The target was a DUF3870 domain-containing protein from Bacillota.

Target sequence: MSKYHKKTLYVVGDSKTATNNPITAQFNAYFIALIIDMESEMILDMGVSTILEETRNFVKSIFIGYSMKRGEEPLIEEIEQRYYGSSKKALIVAWKDAYKKYVQIRRNK

Starting nanobody, numbered sequentially along the chain like the target: QVQLVESGGGLVQPGGSLRLSCAASGFTSFTLAVGWYRQAPGKQRELVARFTIYGGTYYADSVKGRFTISGDNAKNTVYLQMNSLKPEDTAVYYCNAISRASKYSPEIYEYWGQGTQVTVSS

Backbone model:
Amino acid sequence: MSKYHKKTLYVVGDSKTATNNPITAQFNAYFIALIIDMESEMILDMGVSTILEETRNFVKSIFIGYSMKRGEEPLIEEIEQRYYGSSKKALIVAWKDAYKKYVQIRRNK
Amino acid sequence: QVQLVESGGGLVQPGGSLRLSCAASGFTSFTLAVGWYRQAPGKQRELVARFTIYGGTYYADSVKGRFTISGDNAKNTVYLQMNSLKPEDTAVYYCNAISRASKYSPEIYEYWGQGTQVTVSS
Repeated sequence: MSKYHKKTLYVVGDSKTATNNPITAQFNAYFIALIIDMESEMILDMGVSTILEETRNFVKSIFIGYSMKRGEEPLIEEIEQRYYGSSKKALIVAWKDAYKKYVQIRRNK
Repeated sequence: QVQLVESGGGLVQPGGSLRLSCAASGFTSFTLAVGWYRQAPGKQRELVARFTIYGGTYYADSVKGRFTISGDNAKNTVYLQMNSLKPEDTAVYYCNAISRASKYSPEIYEYWGQGTQVTVSS
């Protein structure tokens, strides 16, 4: 019997900056979506705004299984060491945004 | 339709070992994680161990270093190796699976087995 799992969070991290730079807003439509288990604080699944399936699968391999308890920095280090694409900076910014939102959500709960 | 069947429970002395098995049918590429929960009489069900499709693992503090979660893809089976068992590990142990409803669905479903009793006593 299947039931919707109520102990997960869906968190979207964006690489959009504040609206003080219209050119940046035009070029920074990059985001990730994280499905996070609140009990273990593990990332269970994720999506990334990329066209290539192989890139999406590689990014998923970095994120899935990561413990949010480790903080934001270890994941950034893995991205910097292993992901050499033009979207590296955007991915890191989107991750930092998602992490910040997650921390805020946990504090309010 | 995912079905989970636990086995391997029983009576064991303190310090002993047991290996729980969770046989799964109907697993798909949409399965995200498999875990073990336990519930002692009068207590809330608690997550004991979980792993994800890329090998990330979680263990509750009370079992770290004593329990190991693993899987055998060829048999569609997940194991919980329980070593150095203590009386406080006495509980019904439940296998749990978390999956997406489909490849593109945002919905996360969970599935439960019926449980297997583990009793640790002299």

All structures and binding effects here are model predictions, and experiments might show something different.

The first variant combined G56P in CDR2 with I108F in CDR3, and predicted binding was greatly reduced. Binder I108 had formed a backbone hydrogen bond with target H5 and rested against H5 and I35, while G56 only grazed target M42 and G65. No reliable pose emerged, so either the rigid proline or the larger ring could have been responsible.

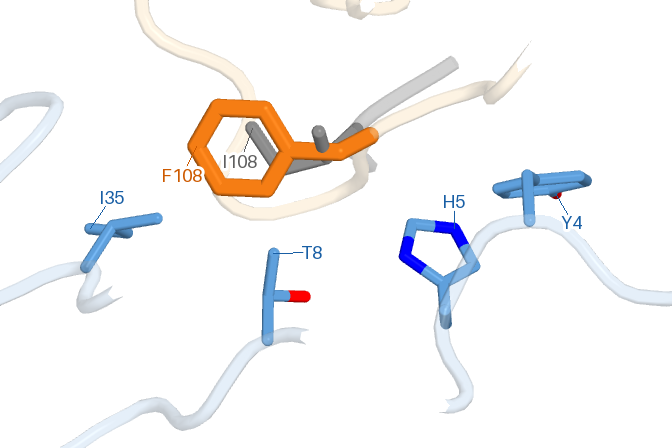
I108F is shown near target H5, T8 and I35, with the old side chain gray, the new one orange and target residues blue. Here and below, any dashes link polar atoms that lie close in one sampled model; some don't hold up in repeat predictions, and the text doesn't count them.

T57V with E110R also left predicted binding sharply reduced. Binder T57 had only brushed target M42, but E110 had hydrogen-bonded to target H5 and the K3 backbone. Arginine may have been unwelcome near that basic stretch, though the variant's placement was uncertain and neither mutation was tested alone.

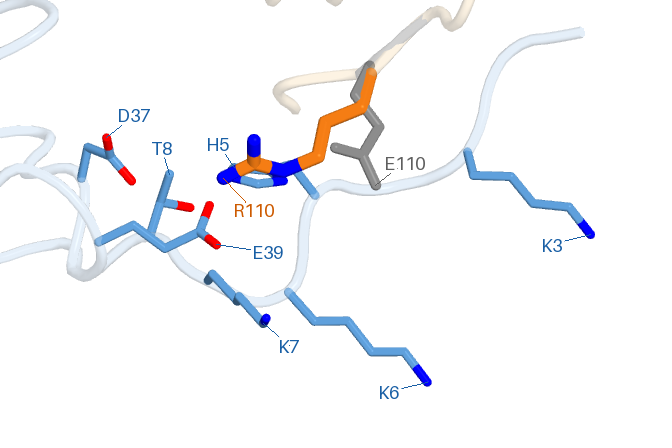
E110R is overlaid on the earlier pose near target K3 and H5.

I98L, in CDR3, improved predicted binding. Isoleucine had packed against target L44; leucine kept that contact and also reached H5, while binder R100 and P106 gained contact with target I35. Moving the branch point outward probably gave a better hydrophobic fit. This variant became the working design.

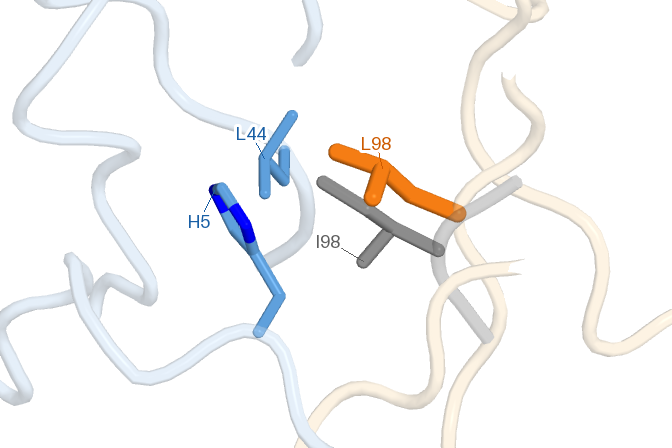
I98L is shown with target H5 and L44.

Pairing T57L with I108Y greatly reduced predicted binding relative to the new working design. The pose was too uncertain to show whether tyrosine preserved isoleucine's contacts with target H5 and I35. An aromatic ring may have fitted poorly there, but the leucine near target M42 could also have mattered.

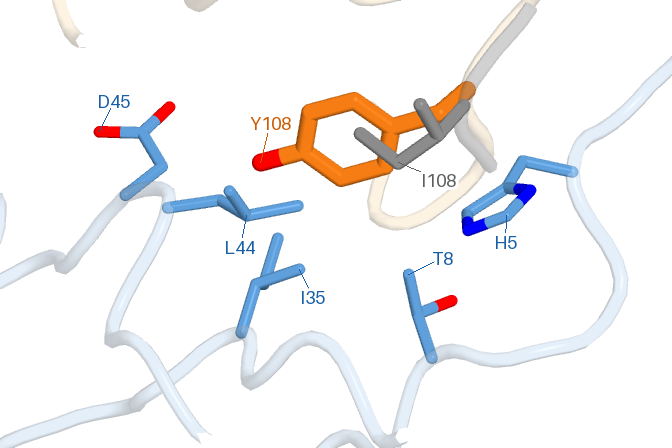
I108Y is shown near target H5, T8 and I35.

With R100M and I108D, predicted binding was severely reduced and no dependable complex formed. Methionine could not reproduce binder R100's salt bridge to target D45, and aspartate put a charge where isoleucine had met hydrophobic target I35. Either was a plausible cause.

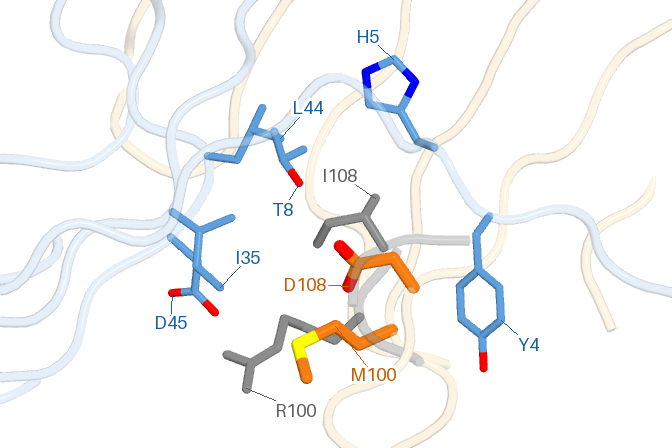
I108D and R100M are overlaid on the earlier pose near target H5, I35 and D45.

Y58S plus E110H gave a large reduction in predicted binding. Binder Y58 had covered target S40 and M42, and E110 had lain along target K3, Y4 and H5. Serine removed the ring and histidine the negative charge, but without a trustworthy pose their effects could not be separated.

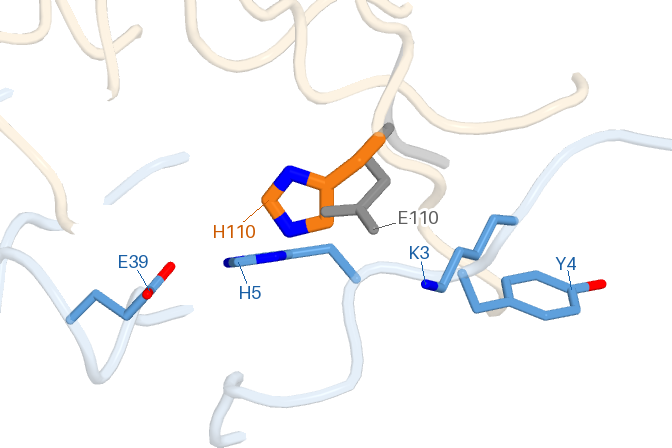
E110H is overlaid on the earlier pose beside target K3, Y4 and H5.

R50S alone greatly reduced predicted binding. This CDR2 arginine had formed a salt bridge with target D37, which short, neutral serine could not replace. The variant found no convincing pose, suggesting that the charge pair helped anchor the nanobody.

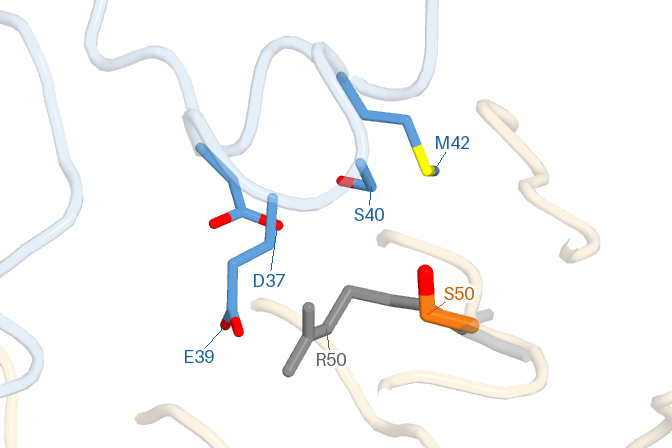
R50S is overlaid on the earlier pose near target D37 and E39.

T52V and R100K together left predicted binding much reduced. Valine kept threonine's contacts with target M42 and G65 and added L44; lysine kept the D45 salt bridge but lost I35. Meanwhile binder I53 and Y54 both left target I64, and Y54 also left S61. Two conservative mutations thus appeared to loosen the CDR2 tip, although neither could be singled out.

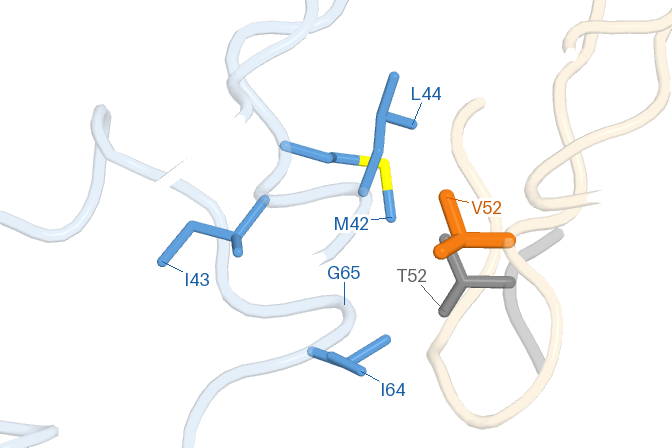
T52V is shown with target M42, L44 and G65.

For T52R, predicted binding was again heavily reduced, this time with no clear pose. The compact threonine had sat against target M42 and G65, a spot that probably lacked room for a long, charged side chain.

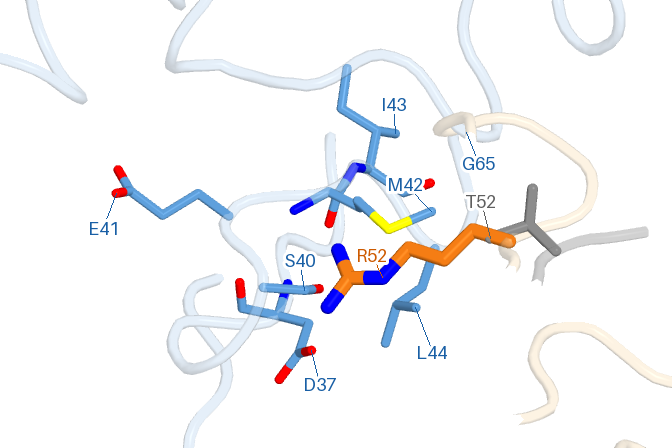
T52R is overlaid on the earlier pose near target M42, L44 and G65.

G56F greatly reduced predicted binding. The ring packed against target I64 and G65, where glycine had made little contact, but binder T52 lost target M42 and G65, and binder I53 lost I64. The phenylalanine seemed to displace its CDR2 neighbors, a cost that small gains in CDR3 did not offset.

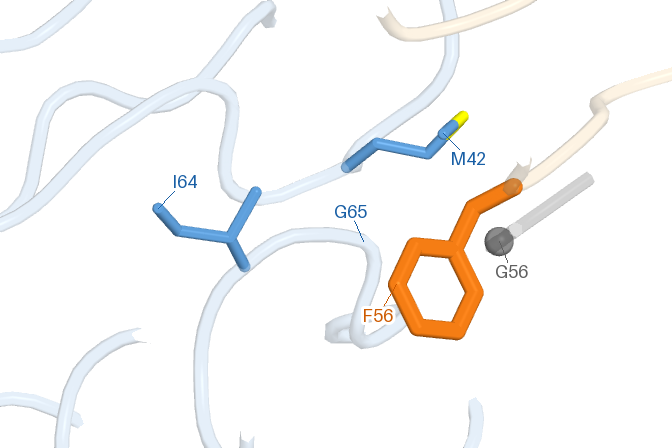
G56F is shown with target M42, I64 and G65.

Predicted binding was reduced by L32F in CDR1, though less severely. Phenylalanine met target L44 and D45 just as leucine had, but its surroundings shifted. Binder R50 gained a salt bridge to target E39, and T52 traded target G65 for L44 and I64. Binder L98 lost target L44, and I53 lost I64. The ring may have crowded the packing around L44.

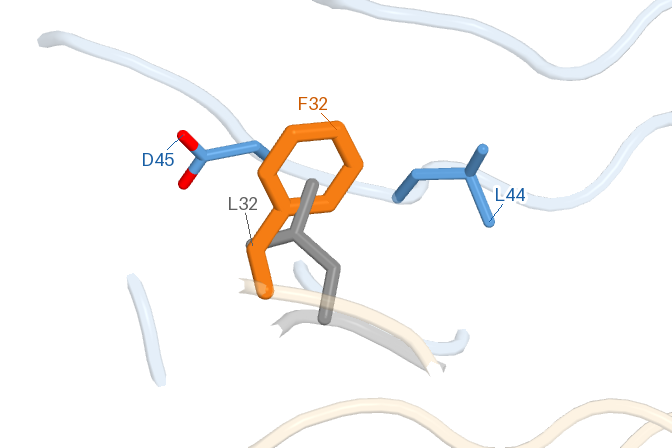
L32F is shown with target L44 and D45.

The combination of T52L and L98Y strongly reduced predicted binding and produced no credible pose. Both mutations enlarged side chains that were already in contact, T52 with target M42 and G65, and L98 with target H5 and L44. Overpacking at either site was possible.

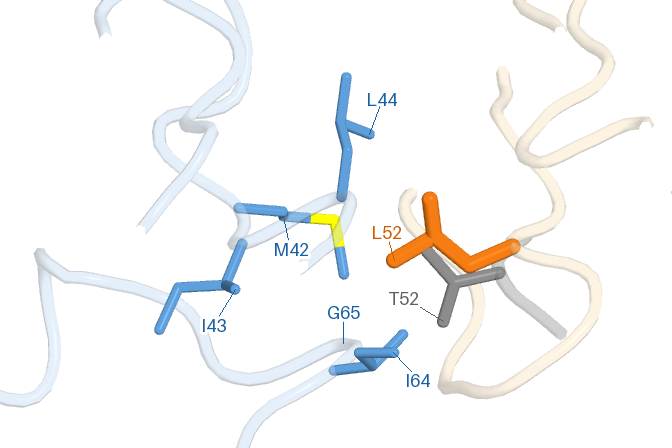
T52L is shown near target M42, L44 and G65.

A33Q with Y54F likewise caused a large reduction in predicted binding. Glutamine added polar bulk where binder A33 had just skirted target L44, and phenylalanine removed the hydroxyl from a ring lying against target S61 and I64. With the pose unresolved, the cause remained open.

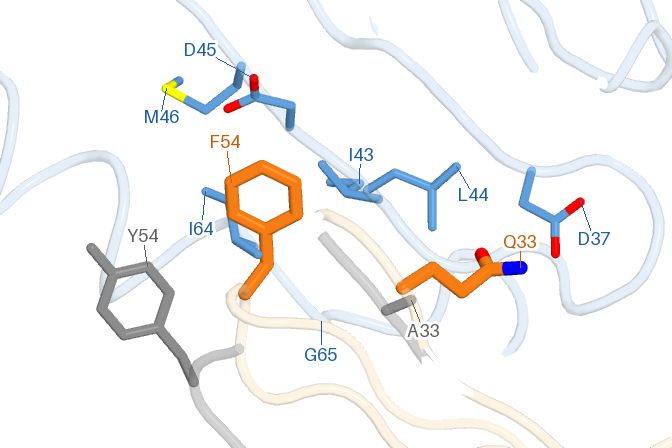
Y54F and A33Q are overlaid on the earlier pose near target L44 and I64.

Y109R left predicted binding essentially unchanged. Arginine retained tyrosine's contact with target Y4 but not S2. Binder I108 gained target T8, while R100 and P106 lost I35. This CDR3 position appeared tolerant, but the mutation was not carried forward.

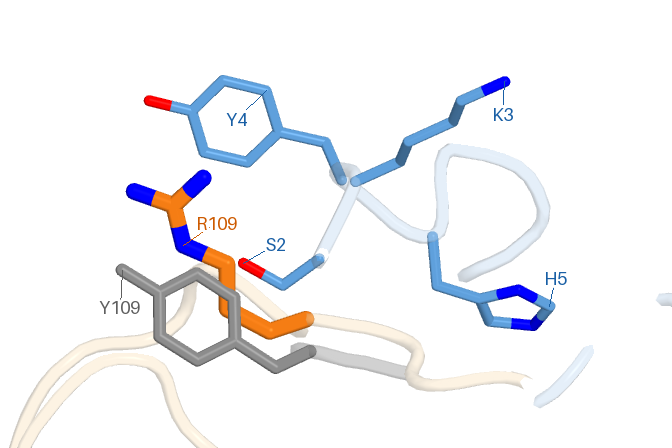
Y109R is shown beside target S2 and Y4.

Y58N markedly reduced predicted binding, leaving no well-defined complex. As with serine earlier, a smaller polar residue had replaced the ring lying on target S40 and M42. Because this mutation stood alone, it gave firmer evidence that the tyrosine's broad surface mattered.

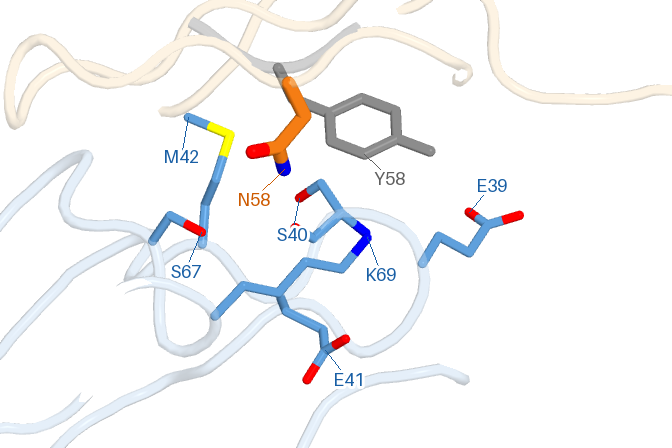
Y58N is overlaid on the earlier pose near target S40 and M42.

V34T together with E110T improved predicted binding, and both were carried forward. Binder position 34, in CDR1, had no consistent target contact before or after. T110 kept the backbone hydrogen bond to target K3 but gave up glutamate's hydrogen bond to H5 and its packing along K3, Y4 and H5. Glutamate's charge was evidently dispensable in this setting. Threonine may have favored an extended backbone, but the contacts did not explain the gain, and neither mutation could be credited alone.

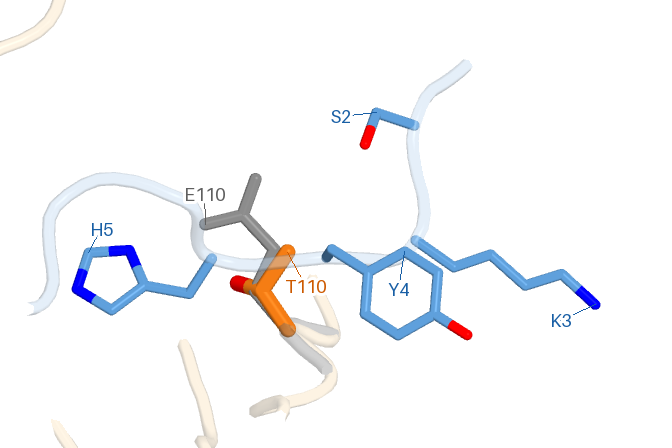
E110T is shown beside target K3, Y4 and H5.

The best design overall carried V34T, I98L and E110T. Its predicted binding was greatly improved over the starting nanobody, and its interface was modelled with confidence.

Final sequence: QVQLVESGGGLVQPGGSLRLSCAASGFTSFTLATGWYRQAPGKQRELVARFTIYGGTYYADSVKGRFTISGDNAKNTVYLQMNSLKPEDTAVYYCNALSRASKYSPEIYTYWGQGTQVTVSS

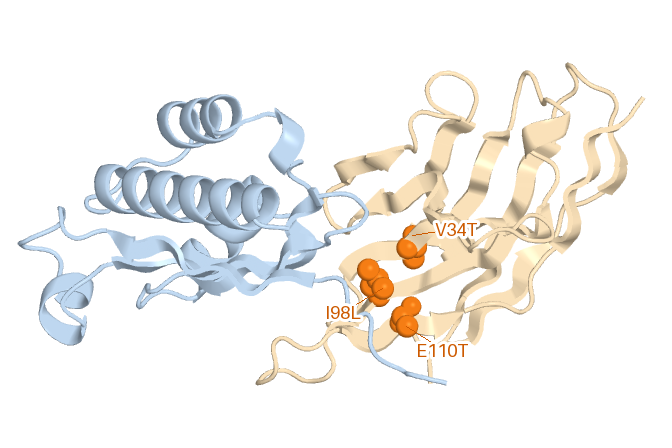
The final complex is shown with the target pale blue, the binder pale orange and the side chains that differ from the start as orange spheres.

Overall, the predictions favored close-fitting hydrophobic side chains on the target's strands: leucine at binder positions 32 and 98 against target L44, and tyrosine at 58 over target S40 and M42. They favored positive charge opposite the target's acidic residues, with binder R50 bridging to D37 and E39, and R100 to D45. In CDR2, compact T52 and G56 appeared to let I53 and Y54 reach target I64. CDR3 held the target's N-terminal loop through backbone hydrogen bonds, from I108 to H5 and from T110 to K3, while position 109 accepted either tyrosine or arginine. Framework Y37 and L47 also met target E39, but were never varied.

The clearest things to avoid, by these predictions, were removing the binder's R50 charge, replacing Y58 with a small polar residue, and adding bulk at 32, 52 or 56. Aromatic or acidic residues at 108 and arginine or histidine at 110 also fared poorly, though only alongside other mutations. A new contact was no sign of progress when neighboring residues lost theirs.